# Antibody mutations at the surface of an OmpA-like domain

Target, an OmpA-like domain-containing protein from Alphaproteobacteria: MRVNFAFDSAAIALDQKPALRQLCRIMEEMDIKLVRVIGHTDAVGGAAYNQQLSMLRAKEVTRFFADECHIALERLEAVGVGEQFLLNSGNPKADENRRVEFQAVS

Starting antibody Fv: VH: QVQLVQSGAEVKKPGSSVKVSCKASGYALELYATHWVRQAPGQGLEWIGWIFSRLGITEYNEKFKGKATITADESTNTAYMELSSLRSEDTAVYYCARGDGGKVFAYWGQGTLVTVSS VL: DIQMTQSPSTLSASVGDRVTITCRSSQSLDDNDDDNFFEWYQQKPGKAPKLLIYKVSNLESGVPARFSGSGSGTEFTLTISSLQPDDFATYYCFQLEDTPYTFGQGTKVEVK

Folding the sequences together gives this model.
């Protein structure tokens, strides 16, 4: 599951919030103890900026989970990886690279 | 609904300063980059710089370093641009703008005319 | 700095004409041949610029299909297939590949 972001933005679009609420329900139903929330950027801009932006994207999703789903913060780990792991490496500037992804940690 | 509303026109004397506001509604300003662009009378558009306030980042076109100062106030959802040591060459319409999707300037403020005259 | 040069500076045209505006960059904008952060704007007197096309060829929502963009590297074009009365305006190209971000000097499309 992925949450996509506009260029130079860390805001969660309204149309993506229902899918995030569904993920919250899955986390509770399956008793997932820790989810890693991983922020990404496309390849536009400097590496330092993209590191900061990717972390902010991850933090905004963790804030959504805490505020909207009441998930305890110790169950969430925000990580920003900048542009290091493009989804579409053949098109480094593609919109699909600007995203947050999720990992259940066992 | 996304909207950017700027402060009204200003008439200033050389050597003074002006602070133009850009109030955002329909979104959290601190989570987006906000850009400033100017247009001198009868001239083209020039990019001044941008701010991403939640990240504490500003960047300026070298031409405007020392002239423009870009800030934001998250509590009022407002971006600002201050122009210092005004000269007649600073007379222009000043715009704020924000991106959307894969677009850089999808939303524009209405513009603020700053006139510098003796 | 990347300089953007538009041609022509002024264009006289009639309703129904095909209009082509060219924008040339001083440096290649294309790193990987797939995407350029290159946009076209329309501006009417007393109004803020309006986005027409982003990433070279993507038409902004609500923009008529008679507008199209193309190009790569150092040369980009905006085409209006059949000029309408609402299309008399000034058009600007804009690059966001490298700072400072720069506009072309503008092309005024006026009634013949």
């Amino acid at each position: 599951m992925r949450v996509n972001f506009a260029f130079d933005s860390a805001a969660i679009a309204l149309d993506q919030k229902p899918a995030l609420r569904q993920l919250c329900r899955i986390m509770e139903e399956m008793d997932i103890k820790l989810v890693r929330v991983i922020g990404h950027t496309d390849a536009v801009g400097g590496a330092a900026y993209n590191q900061q932006l990717s972390m902010l994207r991850a933090k905004e999703v963790t804030r959504f989970f805490a505020d909207e789903c009441h998930i305890a913060l110790e169950r969430l780990e925000a990580v920003g990886v900048g542009e290091q792991f493009l989804l579409n490496s053949g098109n480094p500037k593609a919109d699909e690279n600007r995203r947050v992804e999720f990992q259940a940690v066992s | 609904q996304v909207q950017l509303v700027q402060s009204g026109a200003e008439v200033k004397k050389p050597g003074s300063s002006v602070k133009v506001s850009c109030k955002a509604s329909g979104y959290a300003l601190e989570l987006y980059a906000t850009h400033w662009v100017r247009q001198a009378p009868g001239q083209g558009l020039e990019w001044i710089g941008w701010i991403f306030s939640r990240l504490g980042i500003t960047e300026y076109n070298e031409k405007f370093k020392g002239k423009a100062t870009i800030t934001a106030d998250e509590s009022t959802n407002t971006a600002y641009m201050e122009l210092s040591s005004l000269r007649s060459e600073d007379t222009a319409v000043y715009y704020c703008a924000r991106g959307d999707g894969g677009k850089v300037f999808a939303y524009w403020g209405q513009g603020t005319l700053v006139t510098v005259s003796s | 700095d990347i300089q953007m040069t538009q041609s022509p500076s002024t264009l006289s045209a009639s309703v129904g004409d095909r209009v082509t505006i060219t924008c040339r960059s001083s440096q290649s904008l294309d790193d990987n041949d797939d995407d350029n952060f290159f946009e076209w704007y329309q501006q009417k007197p007393g109004k803020a610029p309006k986005l027409l096309i982003y990433k070279v060829s993507n038409l902004e929502s609500g923009v008529p299909a008679r507008f199209s963009g193309s190009g790569s590297g150092t040369e980009f074009t905006l085409t209006i297939s059949s000029l309408q009365p609402d299309d008399f305006a000034t058009y600007y190209c804009f690059q966001l590949e490298d700072t400072p971000y720069t506009f072309g000097q503008g092309t005024k499309v006026e009634v013949k």

The site combines a loop spanning target A6 to A11, a helical face bearing Y49, L53, L56 and E60, and the region from G90 to R98. The heavy chain covers the first two, while the light chain reaches target F7, V44, N91, K93 and D95. Residues are numbered sequentially along each chain.

All structures, and all verdicts on whether a mutation helps, harms or preserves binding, come from computation rather than measurement. Each step modifies the baseline, the best design up to that point, and is compared with it.

## CDR-L1 and CDR-H1

Light-chain D34P gives a poorer predicted binder and is set aside. Proline lies against target N91 as the aspartate does, and light-chain D33 gains contact with target P92. These contacts do not explain the decline, although proline may restrict the loop's backbone unfavorably.

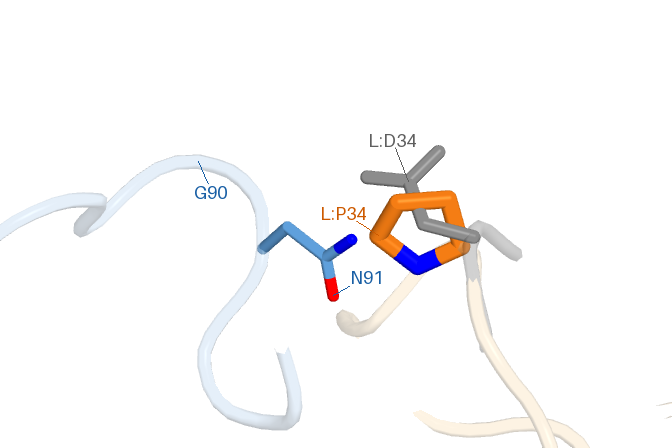
Light-chain D34P near target G90 and N91, with the old side chain in gray, the new one in orange and target residues in blue. These views use one predicted model apiece and draw its polar contacts as dashes; only those that persist from model to model count as bonds in the text.

With heavy-chain Y32H and K103S, computed binding goes up, and both enter the baseline. Histidine keeps the tyrosine's contacts with target S9 and A11 and adds a hydrogen bond to S9, plausibly because its smaller ring places a polar nitrogen within reach. Heavy-chain position 103 has no stable contact either way. Heavy-chain L31 now reaches target L56, while a few packing contacts elsewhere lapse. The hydrogen bond may contribute, but neither mutation is tested alone.

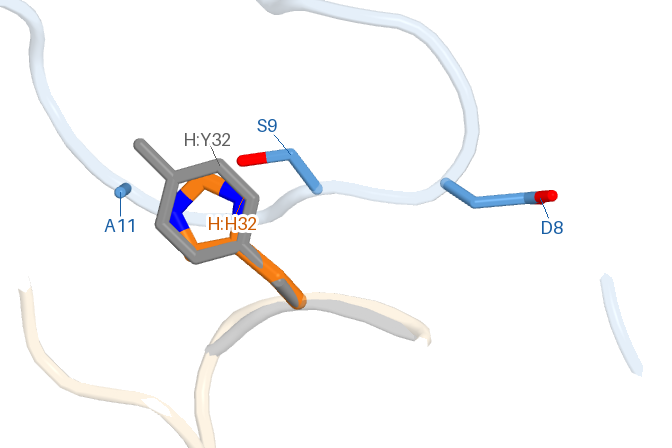
Heavy-chain Y32H with target D8, S9 and A11.

## The helical face and the flanking loops

Heavy-chain L55T with light-chain D31W ranks far lower, and no reliable complex is modelled. In the baseline, heavy-chain L55 rests on target Y49, Q52, L53 and L56, a largely nonpolar patch that a shorter, polar threonine would probably cover poorly. Light-chain D31 only grazes target K93, but a bulky tryptophan there could also be disruptive. Both mutations are dropped.

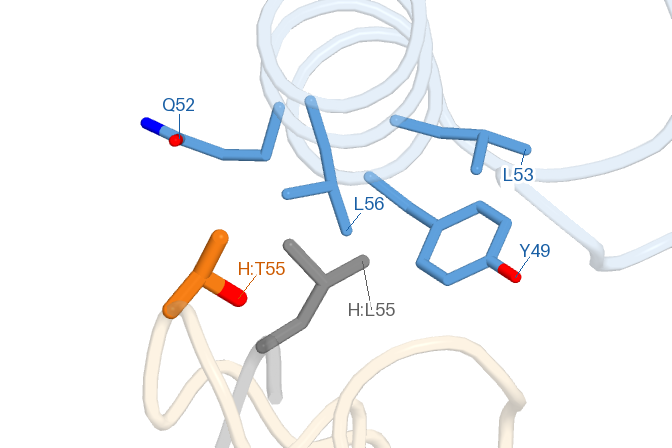
Heavy-chain L55T with target Y49, Q52, L53 and L56.

Heavy-chain R54W is predicted to be strongly deleterious, leaving the antibody's placement uncertain. The arginine lies along target L56 and forms a salt bridge with E60, despite the nearby positive charge of target R63. Tryptophan cannot form that bridge, and its rigid ring may fit badly where a flexible chain lay. The baseline keeps arginine.

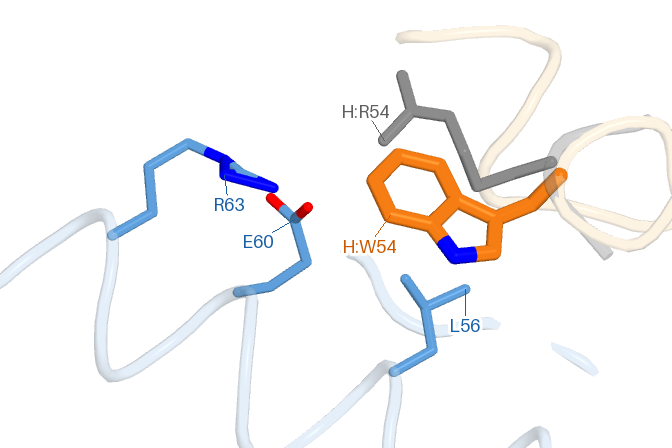
Heavy-chain R54W laid onto the earlier design's pose, with target L56, E60 and R63.

The modelled interaction gets much weaker with heavy-chain G101R and light-chain D35G, so neither is kept. The arginine gains a salt bridge with target D15 and retains the backbone hydrogen bond to R98, but the glycine's backbone pairing with target F7 disappears. Light-chain position 35 loses its hydrogen bond to target N91, and light-chain F37 leaves target F7. The new charge pair apparently cannot offset the loss of close fit.

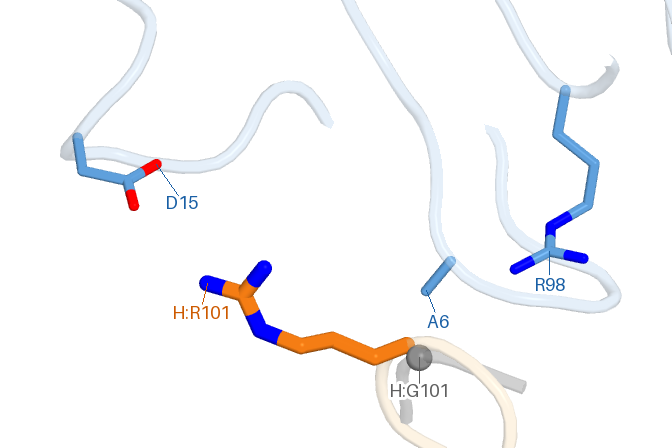
Heavy-chain G101R with target A6, D15 and R98.

Combining heavy-chain W50I and light-chain D33Y lowers computed binding, and the baseline stands. Tyrosine turns a marginal contact into packing against target G90, N91 and P92. Isoleucine, however, gives up the tryptophan's contact with target Y49 and merely brushes D8. The aromatic contact with Y49 may be worth more than the added coverage at the edge, though the pair does not separate these effects.

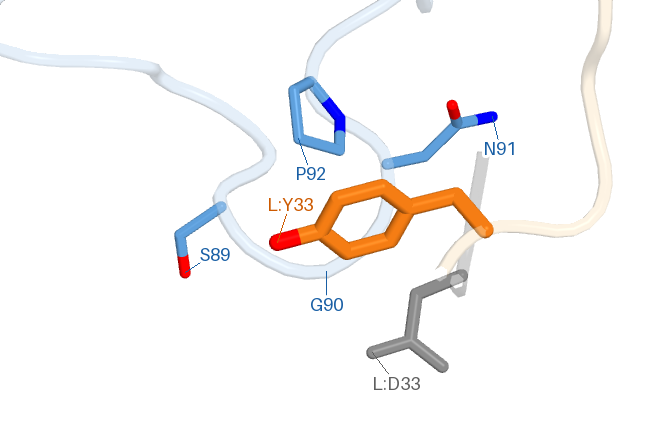
Light-chain D33Y with target S89, G90, N91 and P92.

Heavy-chain S53A and D100A together yield a better predicted binder and are carried forward. Heavy-chain position 53 has no persistent target contact, and position 100 only skims target A6, before and after. The contacts therefore leave the gain unexplained. Removing polar groups could ease burial or settle the loops, but that is conjecture.

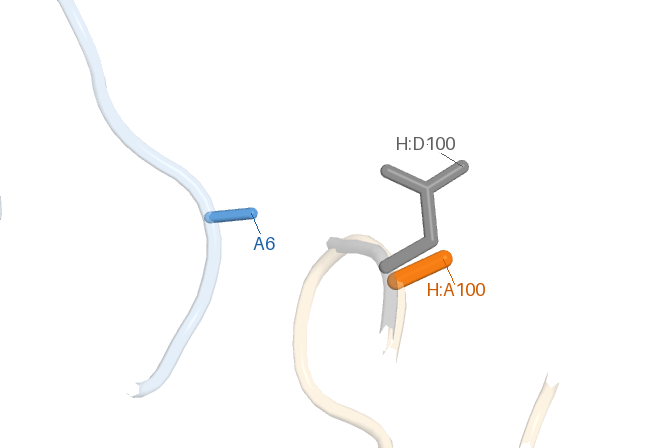
Heavy-chain D100A beside target A6.

## Packing and glycines around the central contact

With heavy-chain L31I and F52L, the design ranks far lower and has no dependable binding geometry. Heavy-chain L31 normally pairs its backbone with target A10 and contacts A10, A11, L56 and E60, while heavy-chain F52 spans target D8, S9, L53 and L56. Both replacements are hydrophobic, which suggests that shape matters at one or both positions. The pair is discarded.

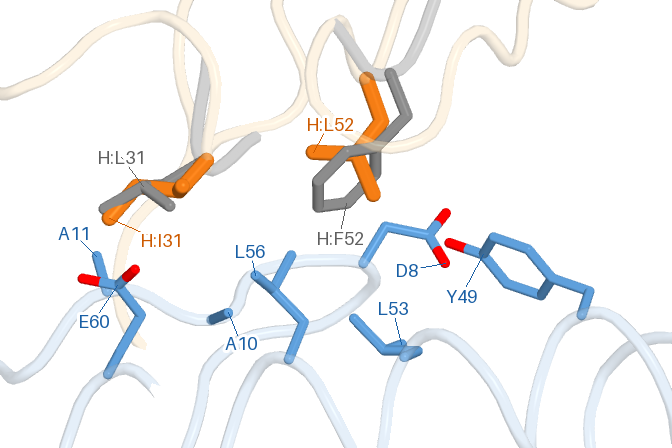
Heavy-chain L31I and F52L with target D8, A10, A11, Y49, L53, L56 and E60.

Heavy-chain L55V plus light-chain F37H is a much poorer predicted binder, with no trustworthy pose, and is not retained. Valine, like threonine, is shorter than leucine and branches next to the backbone, so it may not reach across the target helix. Histidine puts a more polar ring where light-chain F37 meets target F7 and V44. Either change could be responsible.

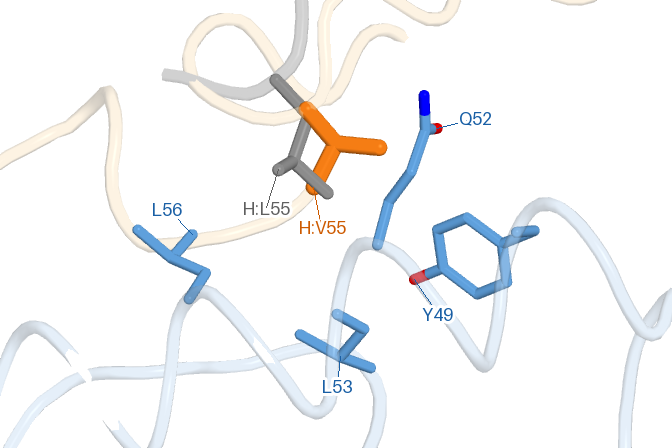
Heavy-chain L55V with target Y49, Q52, L53 and L56.

Computed binding falls sharply with heavy-chain F52W and light-chain L96H, which are also left behind. The complex is too uncertain to read new contacts from. Tryptophan may be too large for the phenylalanine's place between the target's D8 loop and L53, while histidine adds polarity where light-chain L96 lightly touches target F7.

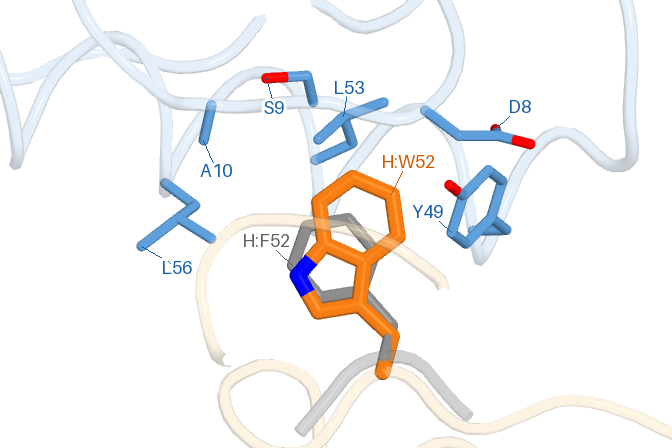
Heavy-chain F52W laid onto the earlier design's pose, with target D8, S9, A10, Y49, L53 and L56.

Heavy-chain G102I with light-chain D35I makes the modelled interaction far weaker and is rejected. Heavy-chain position 102 stays at the fringe of target F7, D95 and R98, so its added bulk gains no packing. Light-chain D35, by now hydrogen bonded to target N91 and through its backbone to K93, gives way to an isoleucine that scarcely meets either. Light-chain K55 also loses its bond to the target K93 backbone, and light-chain F37 its contact with target F7. The light chain's fit appears to loosen broadly.

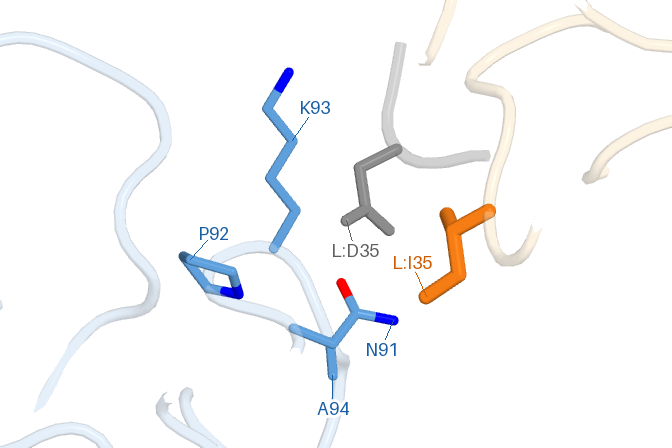
Light-chain D35I with target N91, P92, K93 and A94.

The pairing of heavy-chain L31D and G102N is predicted to be highly deleterious, and the binding mode becomes uncertain. Aspartate would bring a negative charge near target E60 and replace the leucine's nonpolar contact with A10, A11 and L56. Asparagine may strain a turn that relies on glycine's flexibility. Neither enters the baseline.

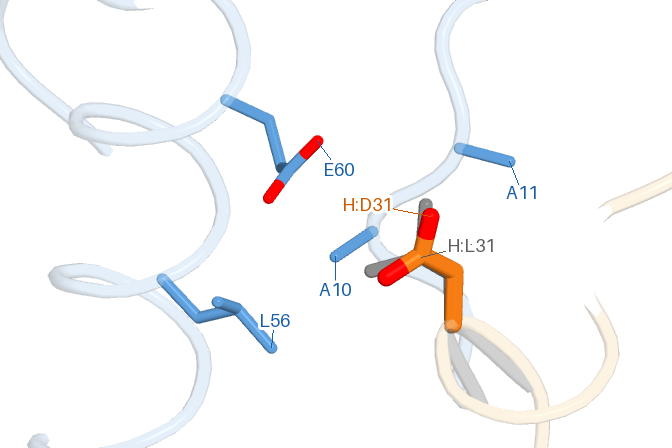
Heavy-chain L31D with target A10, A11, L56 and E60.

Heavy-chain L31R with light-chain D35Y ranks far below the baseline, which stays unchanged. No credible pose emerges. Arginine could in principle pair with target E60, but it would crowd a partly nonpolar site near target R63. Tyrosine is much bulkier than the aspartate that meets target N91 and K93. The heavy-chain position 31 variants are all consistent with a preference for leucine, although each carries a second mutation.

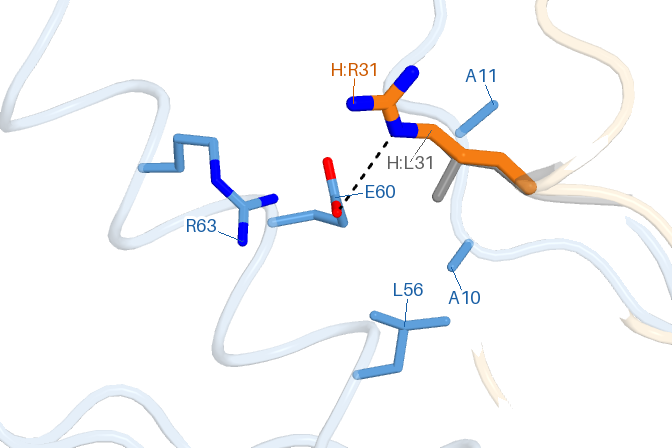
Heavy-chain L31R with target A10, A11, L56, E60 and R63.

## Around target D8 and CDR-L3

Heavy-chain A33K is predicted to be beneficial and joins the baseline. Lysine preserves the alanine's backbone hydrogen bond and packing with target D8, adds a salt bridge to it, and extends to target Y49. Nearby, heavy-chain F52 shifts from target D8 to Y49, and heavy-chain I57 loses contact with Y49. The gain probably comes from supplying a complementary charge without disturbing the backbone pairing.

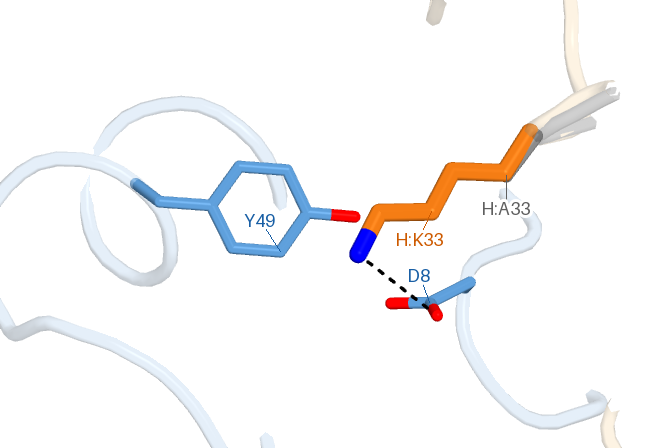
Heavy-chain A33K with target D8 and Y49.

Light-chain P100V strengthens the modelled interaction and is adopted. Neither residue holds a lasting contact with the target, so the effect seems indirect. Light-chain L96 now meets target V44, light-chain T99 meets target G45, and light-chain N36 hydrogen bonds to target K93. Releasing the proline's constraint may let CDR-L3 settle closer to the target.

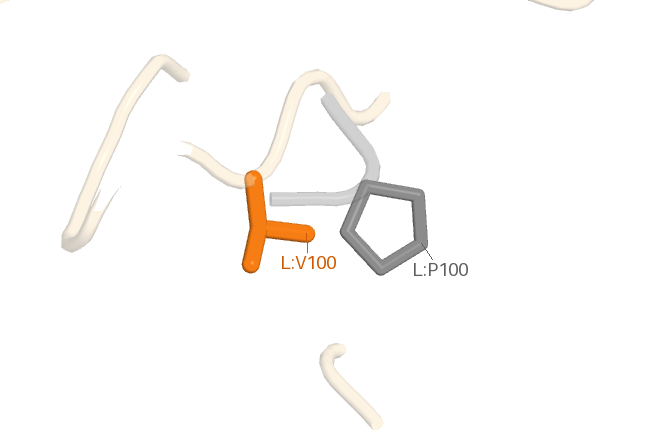
Light-chain P100V, with the old binder laid onto the new pose and no target residue close enough to be drawn.

Light-chain T99A is predicted to be about neutral, so the baseline keeps threonine. Alanine loses the contact with target G45, and light-chain L96 withdraws from target V44. Those contacts appear to contribute little, which cautions against crediting them for the preceding gain.

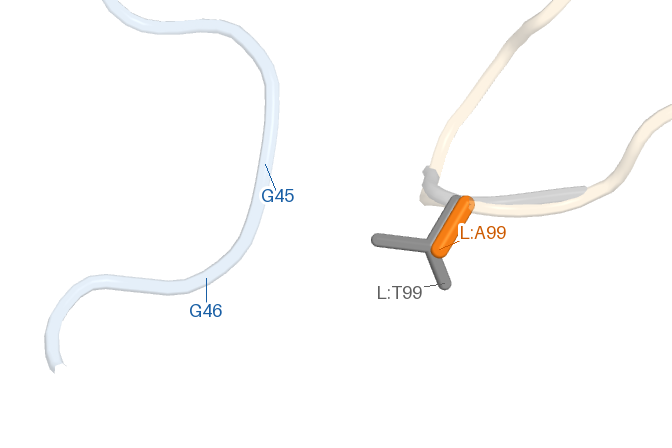
Light-chain T99A near target G45 and G46.

With heavy-chain F52S, computed binding goes down, and the mutation is not kept. Phenylalanine at this stage packs against target Y49, L53 and L56, whereas serine only glances off Y49. The small polar group probably leaves this hydrophobic patch poorly covered. Alongside the paired leucine and tryptophan variants, this points to phenylalanine as the best fit among those tried.

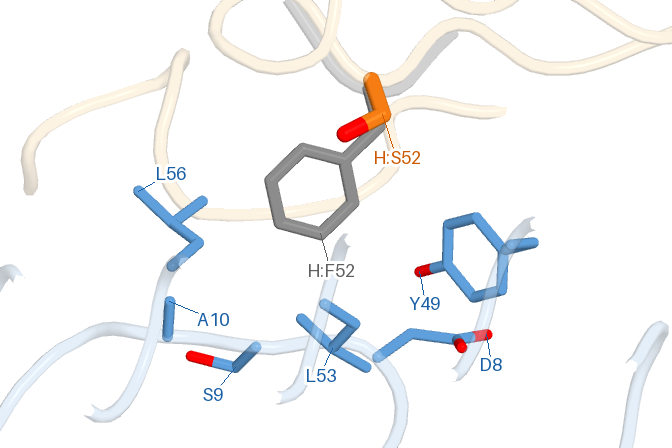
Heavy-chain F52S with target D8, S9, A10, Y49, L53 and L56.

## What the target favors

The best design carries heavy-chain Y32H, A33K, S53A, D100A and K103S, with light-chain P100V. It ranks far above the start, and its interface is modelled with confidence.

Its sequence is: VH: QVQLVQSGAEVKKPGSSVKVSCKASGYALELHKTHWVRQAPGQGLEWIGWIFARLGITEYNEKFKGKATITADESTNTAYMELSSLRSEDTAVYYCARGAGGSVFAYWGQGTLVTVSS VL: DIQMTQSPSTLSASVGDRVTITCRSSQSLDDNDDDNFFEWYQQKPGKAPKLLIYKVSNLESGVPARFSGSGSGTEFTLTISSLQPDDFATYYCFQLEDTVYTFGQGTKVEVK

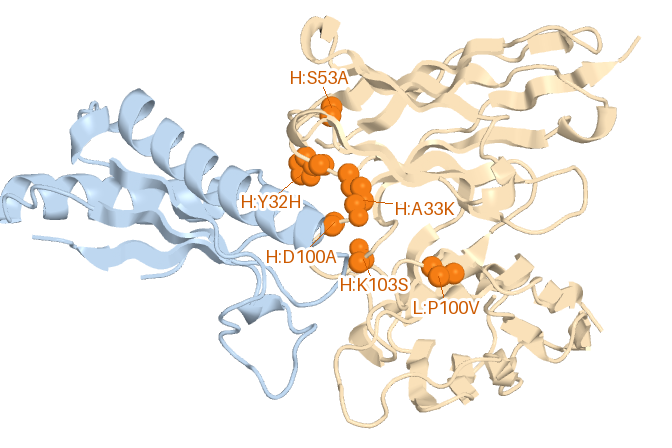
The whole final complex, with the target in pale blue, the binder in pale orange and side chains that differ from the start as orange spheres.

Along the target's F7 to A11 loop, the predictions favor backbone pairing by heavy-chain L31, K33 and G101, supported by well-placed polar side chains. Lysine at heavy-chain 33, opposite target D8, has direct support. Histidine at heavy-chain 32, opposite target S9, has support only as part of a pair.

On the helical face, they favor closely fitted hydrophobic residues: heavy-chain W50, F52 and L55 over the patch of target Y49, L53 and L56, with heavy-chain L31 at its edge and R54 pairing with target E60. Single mutations support heavy-chain F52 and R54, while the evidence for the others comes from combinations.

In the favored light chain, F37 and L96 cover target F7 and V44, N36 and E97 engage target K93, and K55 pairs with target D95. Aspartate is retained at light-chain 35, and valine outperforms proline at light-chain 100 without touching the target.

The predictions argue against resizing the hydrophobic anchors, giving up the salt bridge to target E60 and introducing proline at light-chain 34. More tentatively, they disfavor charge at heavy-chain 31 and side chains in place of heavy-chain G101 and G102. Added contacts appear to help most when the existing backbone pairing and packing remain intact.